Antibody design against a Kribbella beta-ketoacyl synthase domain protein

The target is a Kribbella protein containing a beta-ketoacyl synthase N-terminal domain, and the sequence here may be just one domain. Its binding site is formed mostly by helices and neighboring loops.

Target sequence: MKTLAEGRWDGGEPPGVPGFVGSAFNPMVVAAAERCLNQVETEALTGIVLVGDGDRVSAEHVEQAVAEGKRIGPLYFFQSVPNSIAGWIAAKWELRGPVVCVTEGGLEEAALLLDDGDAERVLIVEVDADHAFARMVSGDPV

Starting antibody Fv: VH: EVQLQQSGPELVKPGASVKVSCKASGYTFTDYAMYWVKQNHGESLEWIAYILPKNDLIFYNQKFQGKATVTLDKSSSTAFMHLNSLTSEDSAVYYCARYSARYAFWGQGTLVTVSA VL: QAVVTQESALTTSPGETVTLTCRSSTGDSLEDHSVNWVQEKPDHLFSGLIGVNNKRFPGVPARFSGSLTGDKAVLTITGAQTEDEAIYFCALDEVFSWVFGGGTKLTVL

Predicted starting complex, target first:
Amino acid sequence: MKTLAEGRWDGGEPPGVPGFVGSAFNPMVVAAAERCLNQVETEALTGIVLVGDGDRVSAEHVEQAVAEGKRIGPLYFFQSVPNSIAGWIAAKWELRGPVVCVTEGGLEEAALLLDDGDAERVLIVEVDADHAFARMVSGDPV
Amino acid sequence: EVQLQQSGPELVKPGASVKVSCKASGYTFTDYAMYWVKQNHGESLEWIAYILPKNDLIFYNQKFQGKATVTLDKSSSTAFMHLNSLTSEDSAVYYCARYSARYAFWGQGTLVTVSA
Amino acid sequence: QAVVTQESALTTSPGETVTLTCRSSTGDSLEDHSVNWVQEKPDHLFSGLIGVNNKRFPGVPARFSGSLTGDKAVLTITGAQTEDEAIYFCALDEVFSWVFGGGTKLTVL
């Protein structure tokens, strides 16, 4: 497995994103991913592996509203689904490979996608409370 | 060749509803996002909706929540925007657009006129 | 919410170089955004000009160029032509949305 590019966000609060409320998760994913994607030529058969527990701030907001019997804002619901931000990245950057969301083991999942021929490259984005780290990887030459 | 073909102009009365269509050709409809945009009389533009057809996800500008509803017919590669409870403020030209980092395509626009 | 402002109108002549400006109204940097430039010609004919990393979309003439520094994005037309008479919008490419400037009407006399 060969690393083609990397992108990072570790400067604290990312730039605000219209339509996202109360969470830095999706802005950090976008920032790291785009910094990585700007360094490589577009490859259509590129998969995305998103590593993390998802948008826990938005998910906790939904869980609390349900527990209290309150209305859930539709934006918080969409923010809590990890596939939506991966879908946005894929549509913008014309990435047509598989999208996989895991809590750990991002390199292992990327290796499976590459080995099975489901992707020629994989964008791996690892997110935690304060950081996002993106890596574009490909398979080794045989 | 990529094209976004929109439905023709509409002249409607206040309180009515209208459906604007956007038919995509020359690309795989589910592979790309689509935007809906309103152009007001003063030439200003407003974003209405963002669509990810692959995921069946539609995101609305809060200003248009309850006013606009987008539906998709993937088999005909067509998106439909429904505008309800029309007032004179809804008189505008409405566009669909397909954007990515590499390509930008716009529909020709659909004029909606709300007149008593 | 981010807001951007543009000149309402500019006038130029064929062969002249003209610059159109898109500026953050809050003074915030635009460098973390993709700033798009869109041309509207008569009869509601919209075309994308400039996208991510200030790259021209396919088929856009080389006289159009973009730059982005700090709180300002600039569209430059080097050697304006009469067919460049149009309205030019900047648009910030936000996640799931767009933030449009008010548009600049360019007259080429």

Numbering is sequential along each chain. Antibody residues carry VH or VL, and unprefixed residues belong to the target. All structures and binding effects here are computed estimates, untested by experiment.

Initially, VH CDR-H2 and VL CDR-L3 cover a largely hydrophobic patch including Val30, Phe78 and Trp88, while VH CDR-H3 lies along Lys92, Trp93 and Glu94. Each variant is compared with the parent, the best design so far.

Variant 1. VH I58T with VL H33N is predicted to diminish binding greatly. In the parent, VH Ile58 only grazes Phe78 and VL His33 has no stable contact. The variant cannot be placed reliably on the target, and these sparse contacts do not explain why.

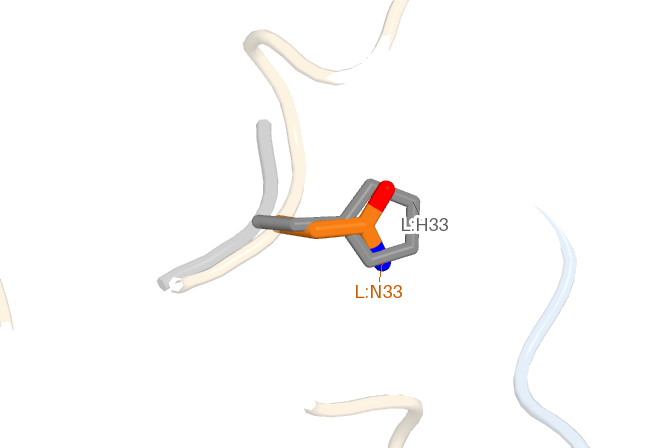
VL H33N, with no target residue near enough to draw; close-ups show old side chains in gray, new ones in orange and target residues in blue. Dashes in these pictures mark polar contacts in a single prediction; the discussion ignores those that don't recur across predictions.

Variant 2. Pairing VH A104L with VL H33N is predicted to be severely damaging. Neither original residue holds a steady contact, and no dependable binding mode emerges. Any effect may be indirect, through loop shape.

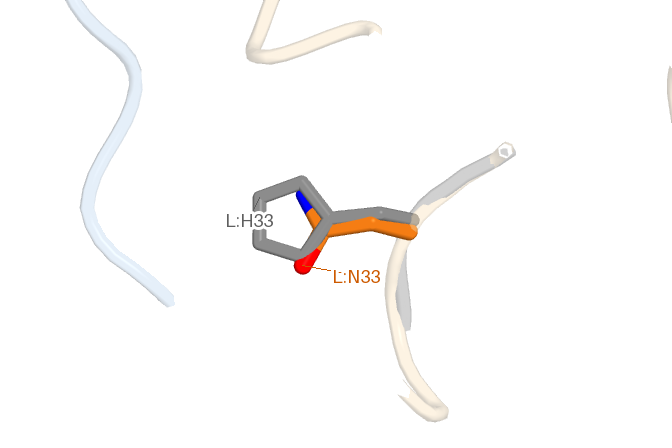
VL H33N, with no target residue in drawing range.

Variant 3. VH A101V and VL V95T are predicted to diminish binding sharply. VH Ala101 normally rests on Trp93 and forms a backbone hydrogen bond with Lys92, while VL Val95 contacts Val17, Phe20, Val30 and Trp88. The variant's placement is uncertain. Branching may crowd the first position, and a hydroxyl may suit the second's nonpolar surroundings poorly.

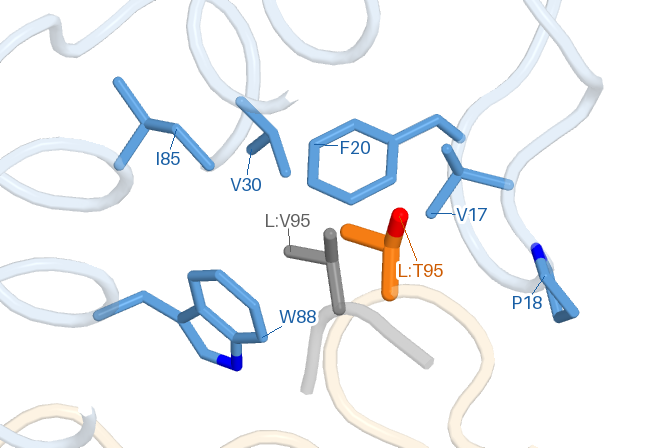
VL V95T beside Val17, Phe20, Val30 and Trp88.

Variant 4. With VH L57V and VL D93S, the change is predicted to be highly damaging. The parent's VH Leu57 lies against Phe78 and Ser84, and VL Asp93 forms a salt bridge with Lys92. No convincing complex forms, perhaps because valine has less reach and serine lacks the charge.

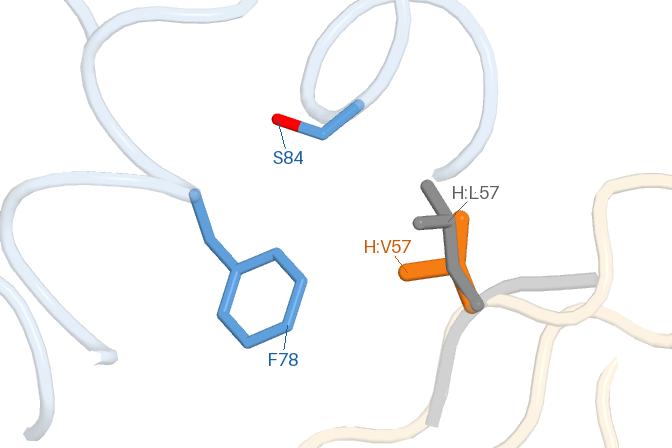
VH L57V near Phe78 and Ser84.

Variant 5. VH A104L with VL D32V is predicted to boost binding. VL Asp32 only brushes Pro15 and Arg35, whereas valine nestles against Trp9 and Pro15, plausibly a better match for their rings. VH position 104 has no steady contact either way. VL Phe96 gains Val17 and Ile85, although other contacts with Phe78, Pro18 and Phe20 lapse. Neither substitution can take sole credit, and both enter the parent.

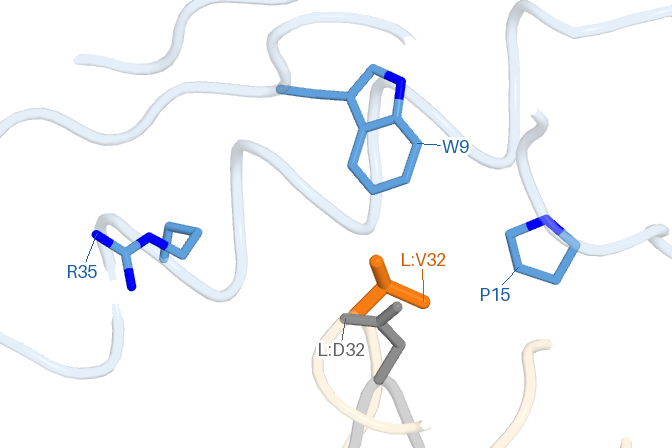
VL D32V with Trp9, Pro15 and Arg35.

Variant 6. On this new parent, VH I58T with VL H33N is predicted to be strongly damaging. VL His33 now leans on Pro15, while VH Ile58 has no lasting contact. The variant again finds no reliable position, and replacing that histidine is at most a partial explanation.

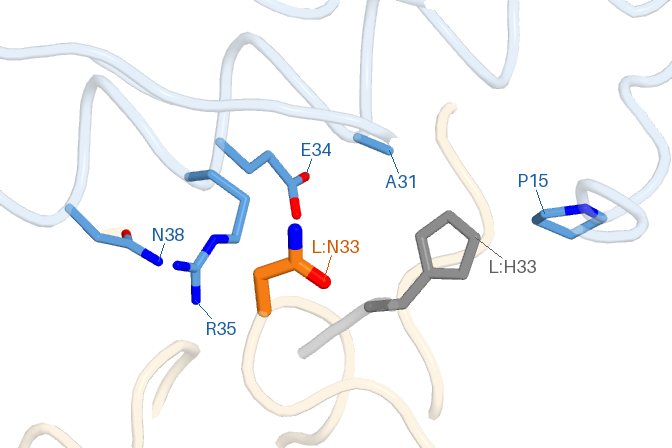
VL H33N near Pro15, Glu34, Arg35 and Asn38.

Variant 7. Combining VH Y103D with VL H33N is predicted to be advantageous. The antibody shifts, and VL position 33 trades Pro15 for Glu34, Asn38 and Trp93. Asparagine's amide can both donate and accept hydrogen bonds, and here the residue bonds to Asn38 and the Glu34 backbone, with a further backbone hydrogen bond involving Lys92. VL Glu31 gains a salt bridge with Arg35, while VL Val32 loses Pro15 and VL Phe96 loses Val17 and Ile85. VH position 103 has no steady contact before or after. Since VL H33N fared badly with other partners, its value seems to depend on context, perhaps on the shifted pose. Both substitutions are carried forward.

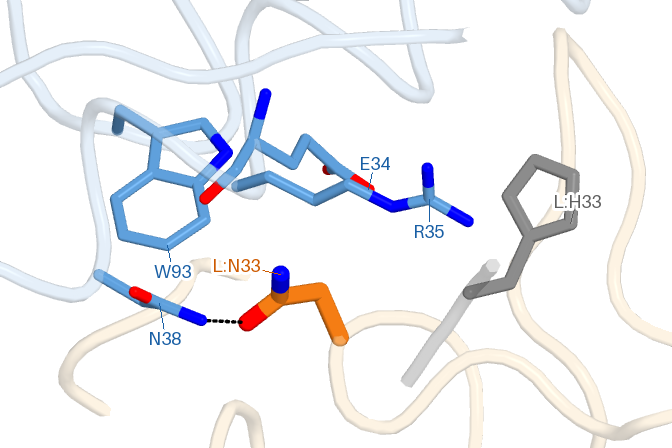
VL H33N among Glu34, Arg35, Asn38 and Trp93.

Variant 8. VL N33Q plus VL V52M is predicted to diminish binding. Methionine keeps valine's contact with Trp93, but glutamine loses asparagine's network and merely skims Pro15. The pose moves and the Arg35 salt bridge breaks, despite new hydrogen bonds to Thr42 and Lys92. The longer amide may not fit the same geometry.

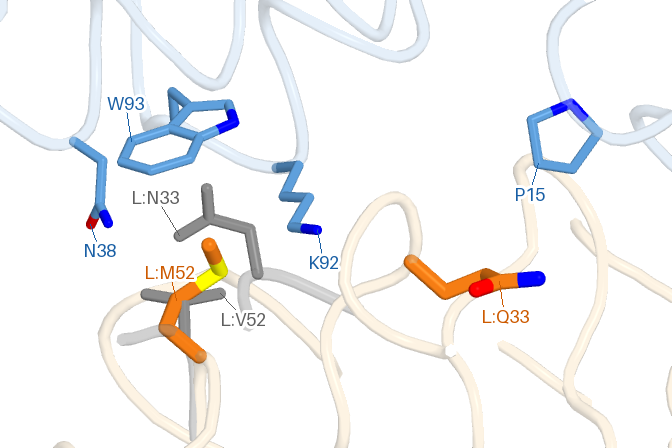
VL N33Q and VL V52M with Pro15, Asn38, Lys92 and Trp93.

Variant 9. Together, VH F59W and VH S100R are predicted to be very damaging. In the parent, VH Phe59 meets Phe78, and VH Ser100 sits against Lys92 and Glu94, hydrogen bonding to the latter. The variant has no trustworthy pose. Arginine could pair with Glu94 in principle, but either enlarged side chain may lack room.

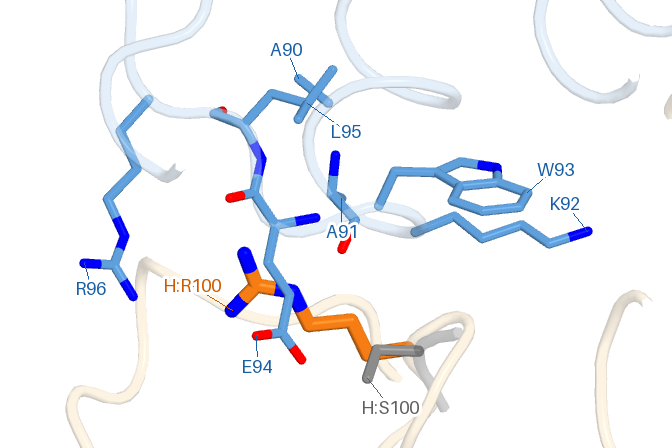
VH S100R beside Lys92, Trp93, Glu94 and Arg96.

Variant 10. VH S100Y with VL V95D is predicted to diminish binding drastically. Tyrosine puts a ring in place of the small serine by Glu94, and aspartate puts a charge where valine touches Val30 and Ile85. Crowding or charge burial could explain why no clear binding mode appears.

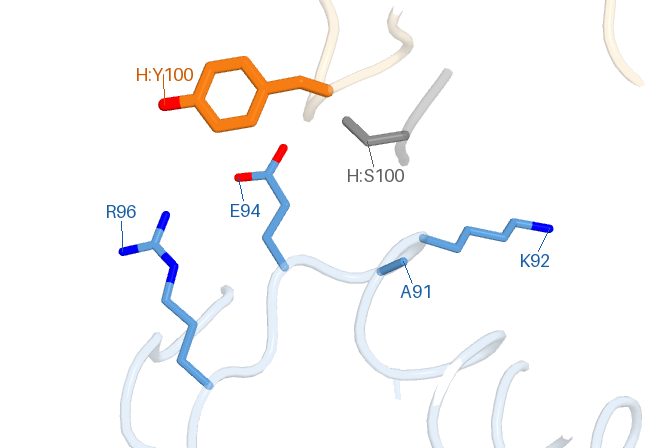
VH S100Y near Ala91, Lys92, Glu94 and Arg96.

Variant 11. The pair VH A101M and VL S97G is predicted to be badly damaging. VH Ala101 lies close against Lys92 and Trp93, whereas VL Ser97 hardly reaches Val17. The complex is left ill-defined. Methionine may be too large, or glycine may loosen CDR-L3.

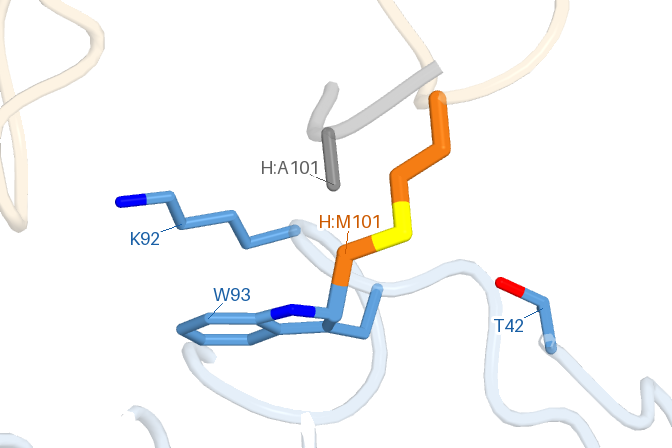
VH A101M with Thr42, Lys92 and Trp93.

Variant 12. VH N55L with VL N33H is predicted to diminish binding substantially. VH position 55 stays peripheral, with leucine grazing Asn83 as well as Gly87. Histidine only brushes Glu34, asparagine's hydrogen bonds vanish, and the Arg35 salt bridge is lost as the pose shifts. This supports a role for VL Asn33 without isolating it.

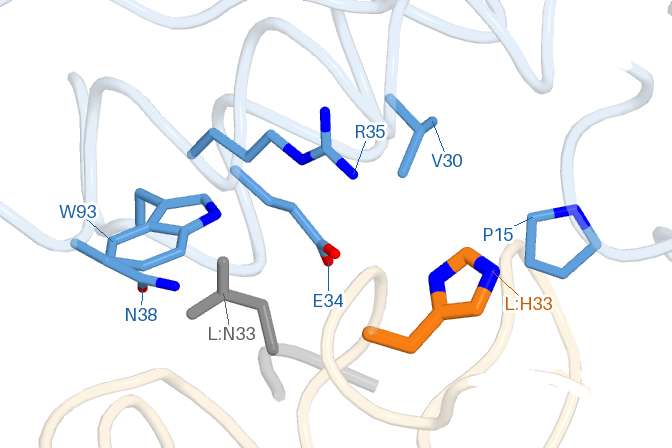
VL N33H near Glu34, Arg35, Asn38 and Trp93.

Variant 13. Introducing VH L52V and VH S100H is predicted to be severely damaging. The parent's VH Leu52 covers Gly87 and Trp88, and VH Ser100 bonds to Glu94. The variant cannot be positioned with confidence. Valine may fall short, while histidine, like arginine and tyrosine, may overfill the serine's space.

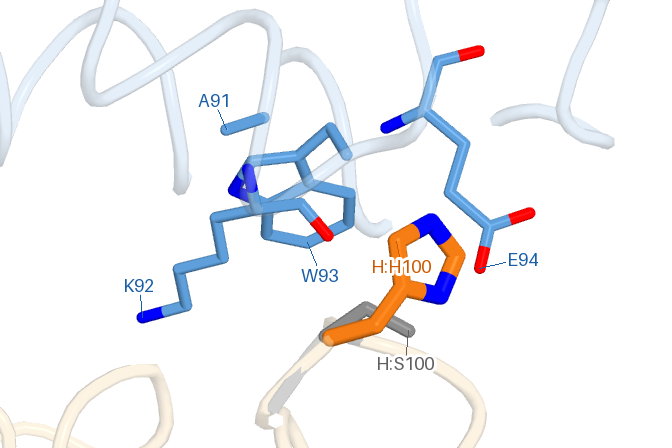
VH S100H beside Ala91, Lys92, Trp93 and Glu94.

Variant 14. VH D31W with VH R102T is predicted to diminish binding. Tryptophan still touches Arg96, and threonine touches and hydrogen bonds to Glu94, but the original salt bridges to both are gone. Added contacts from VL CDR-L3 to Val17 and Ile85 apparently do not compensate, suggesting that complementary charge matters here.

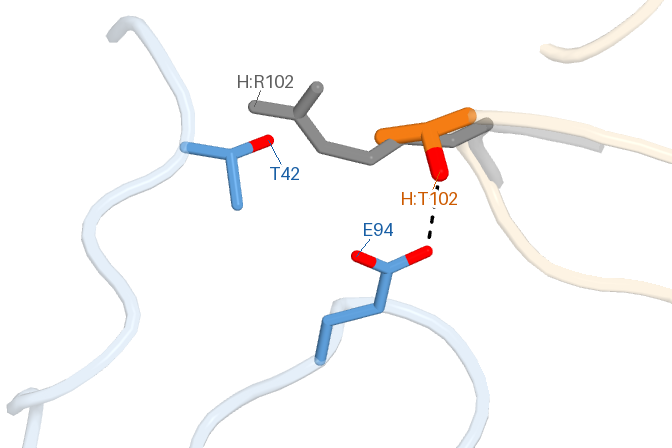
VH R102T with Thr42 and Glu94.

Variant 15. VH L52G alongside VL V95L is predicted to be highly damaging. Glycine gives up leucine's contacts with Gly87 and Trp88, and the antibody shifts. VL Leu95 keeps Ile85 and reaches Val17 and Trp88, but leaves Val30. The lost VH packing is a plausible cause, though the larger VL residue may contribute.

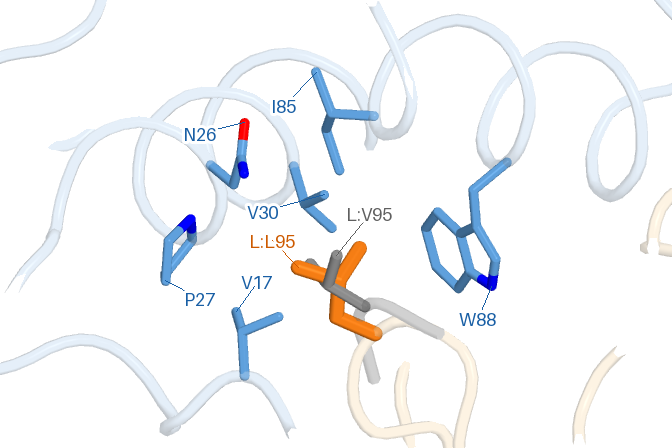
VL V95L among Val17, Val30, Ile85 and Trp88.

Variant 16. Substituting VL V52S and VL F96V is predicted to diminish binding greatly. Serine loses the Trp93 contact, and valine meets Phe78 instead of Ser84 and Trp88. In the altered pose, the Arg35 salt bridge and the VL Asn33 contacts with Glu34 disappear, despite gains at Pro15, Thr42 and Pro74. Both tryptophans seem to need hydrophobic partners of adequate size.

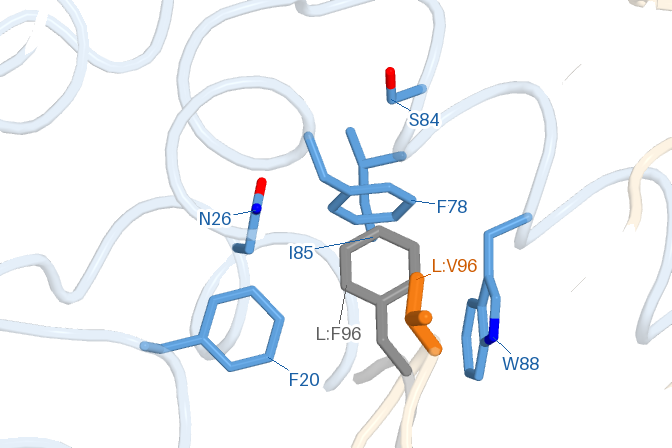
VL F96V with Phe78, Ser84, Ile85 and Trp88.

Variant 17. VH Y99F with VL F96Y is predicted to be strongly damaging. One substitution removes a hydroxyl from the ring against Lys92, and the other adds one to the ring against Ser84 and Trp88. No reliable pose results. Burying the new hydroxyl could be costly, but the two effects cannot be separated.

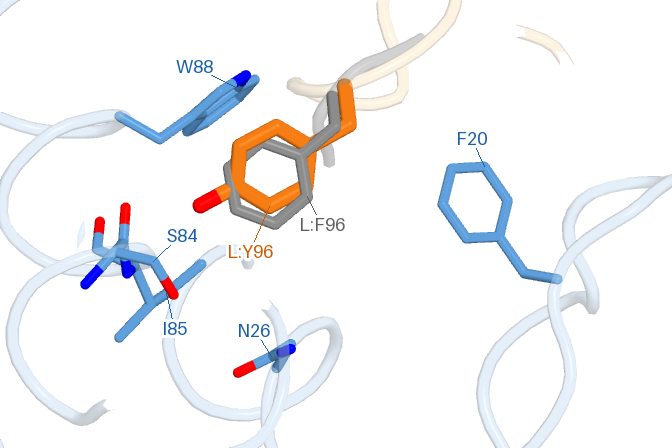
VL F96Y near Phe20, Ser84, Ile85 and Trp88.

The best design is variant 7, carrying VH Y103D, VH A104L, VL D32V and VL H33N. It is predicted to bind far better than the start, with moderate confidence in the modeled interface.

Final sequence: VH: EVQLQQSGPELVKPGASVKVSCKASGYTFTDYAMYWVKQNHGESLEWIAYILPKNDLIFYNQKFQGKATVTLDKSSSTAFMHLNSLTSEDSAVYYCARYSARDLFWGQGTLVTVSA VL: QAVVTQESALTTSPGETVTLTCRSSTGDSLEVNSVNWVQEKPDHLFSGLIGVNNKRFPGVPARFSGSLTGDKAVLTITGAQTEDEAIYFCALDEVFSWVFGGGTKLTVL

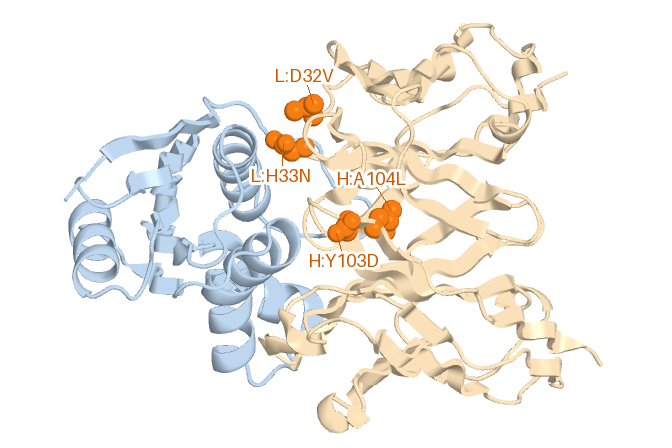
The final complex, with the target pale blue, the antibody pale orange and the substituted side chains as orange spheres.

Because substitutions come in pairs, preferences at single positions remain inferences. The predictions favor hydrophobic coverage of Trp88 by VH Tyr50, VH Leu52 and VL Phe96, of Val30 and Ile85 by VL Val95, and of Trp93 by VL Val52. VH Leu57 and VH Phe59 extend this surface to Ser84 and Phe78. Along Lys92 to Glu94, they favor small residues at VH Ser100 and VH Ala101.

Around this core, they favor opposite charges: VH Asp31 for Arg96, VH Arg102 for Glu94, VL Asp93 for Lys92 and VL Glu31 for Arg35. The compact amide of VL Asn33 suits Glu34 and Asn38, though only in the background that includes VH Asp103. The changes to avoid, on these predictions, are added bulk at VH 100 and 101, trimmed hydrophobic side chains, new polar groups at VL 95 and 96, and the loss of salt bridges.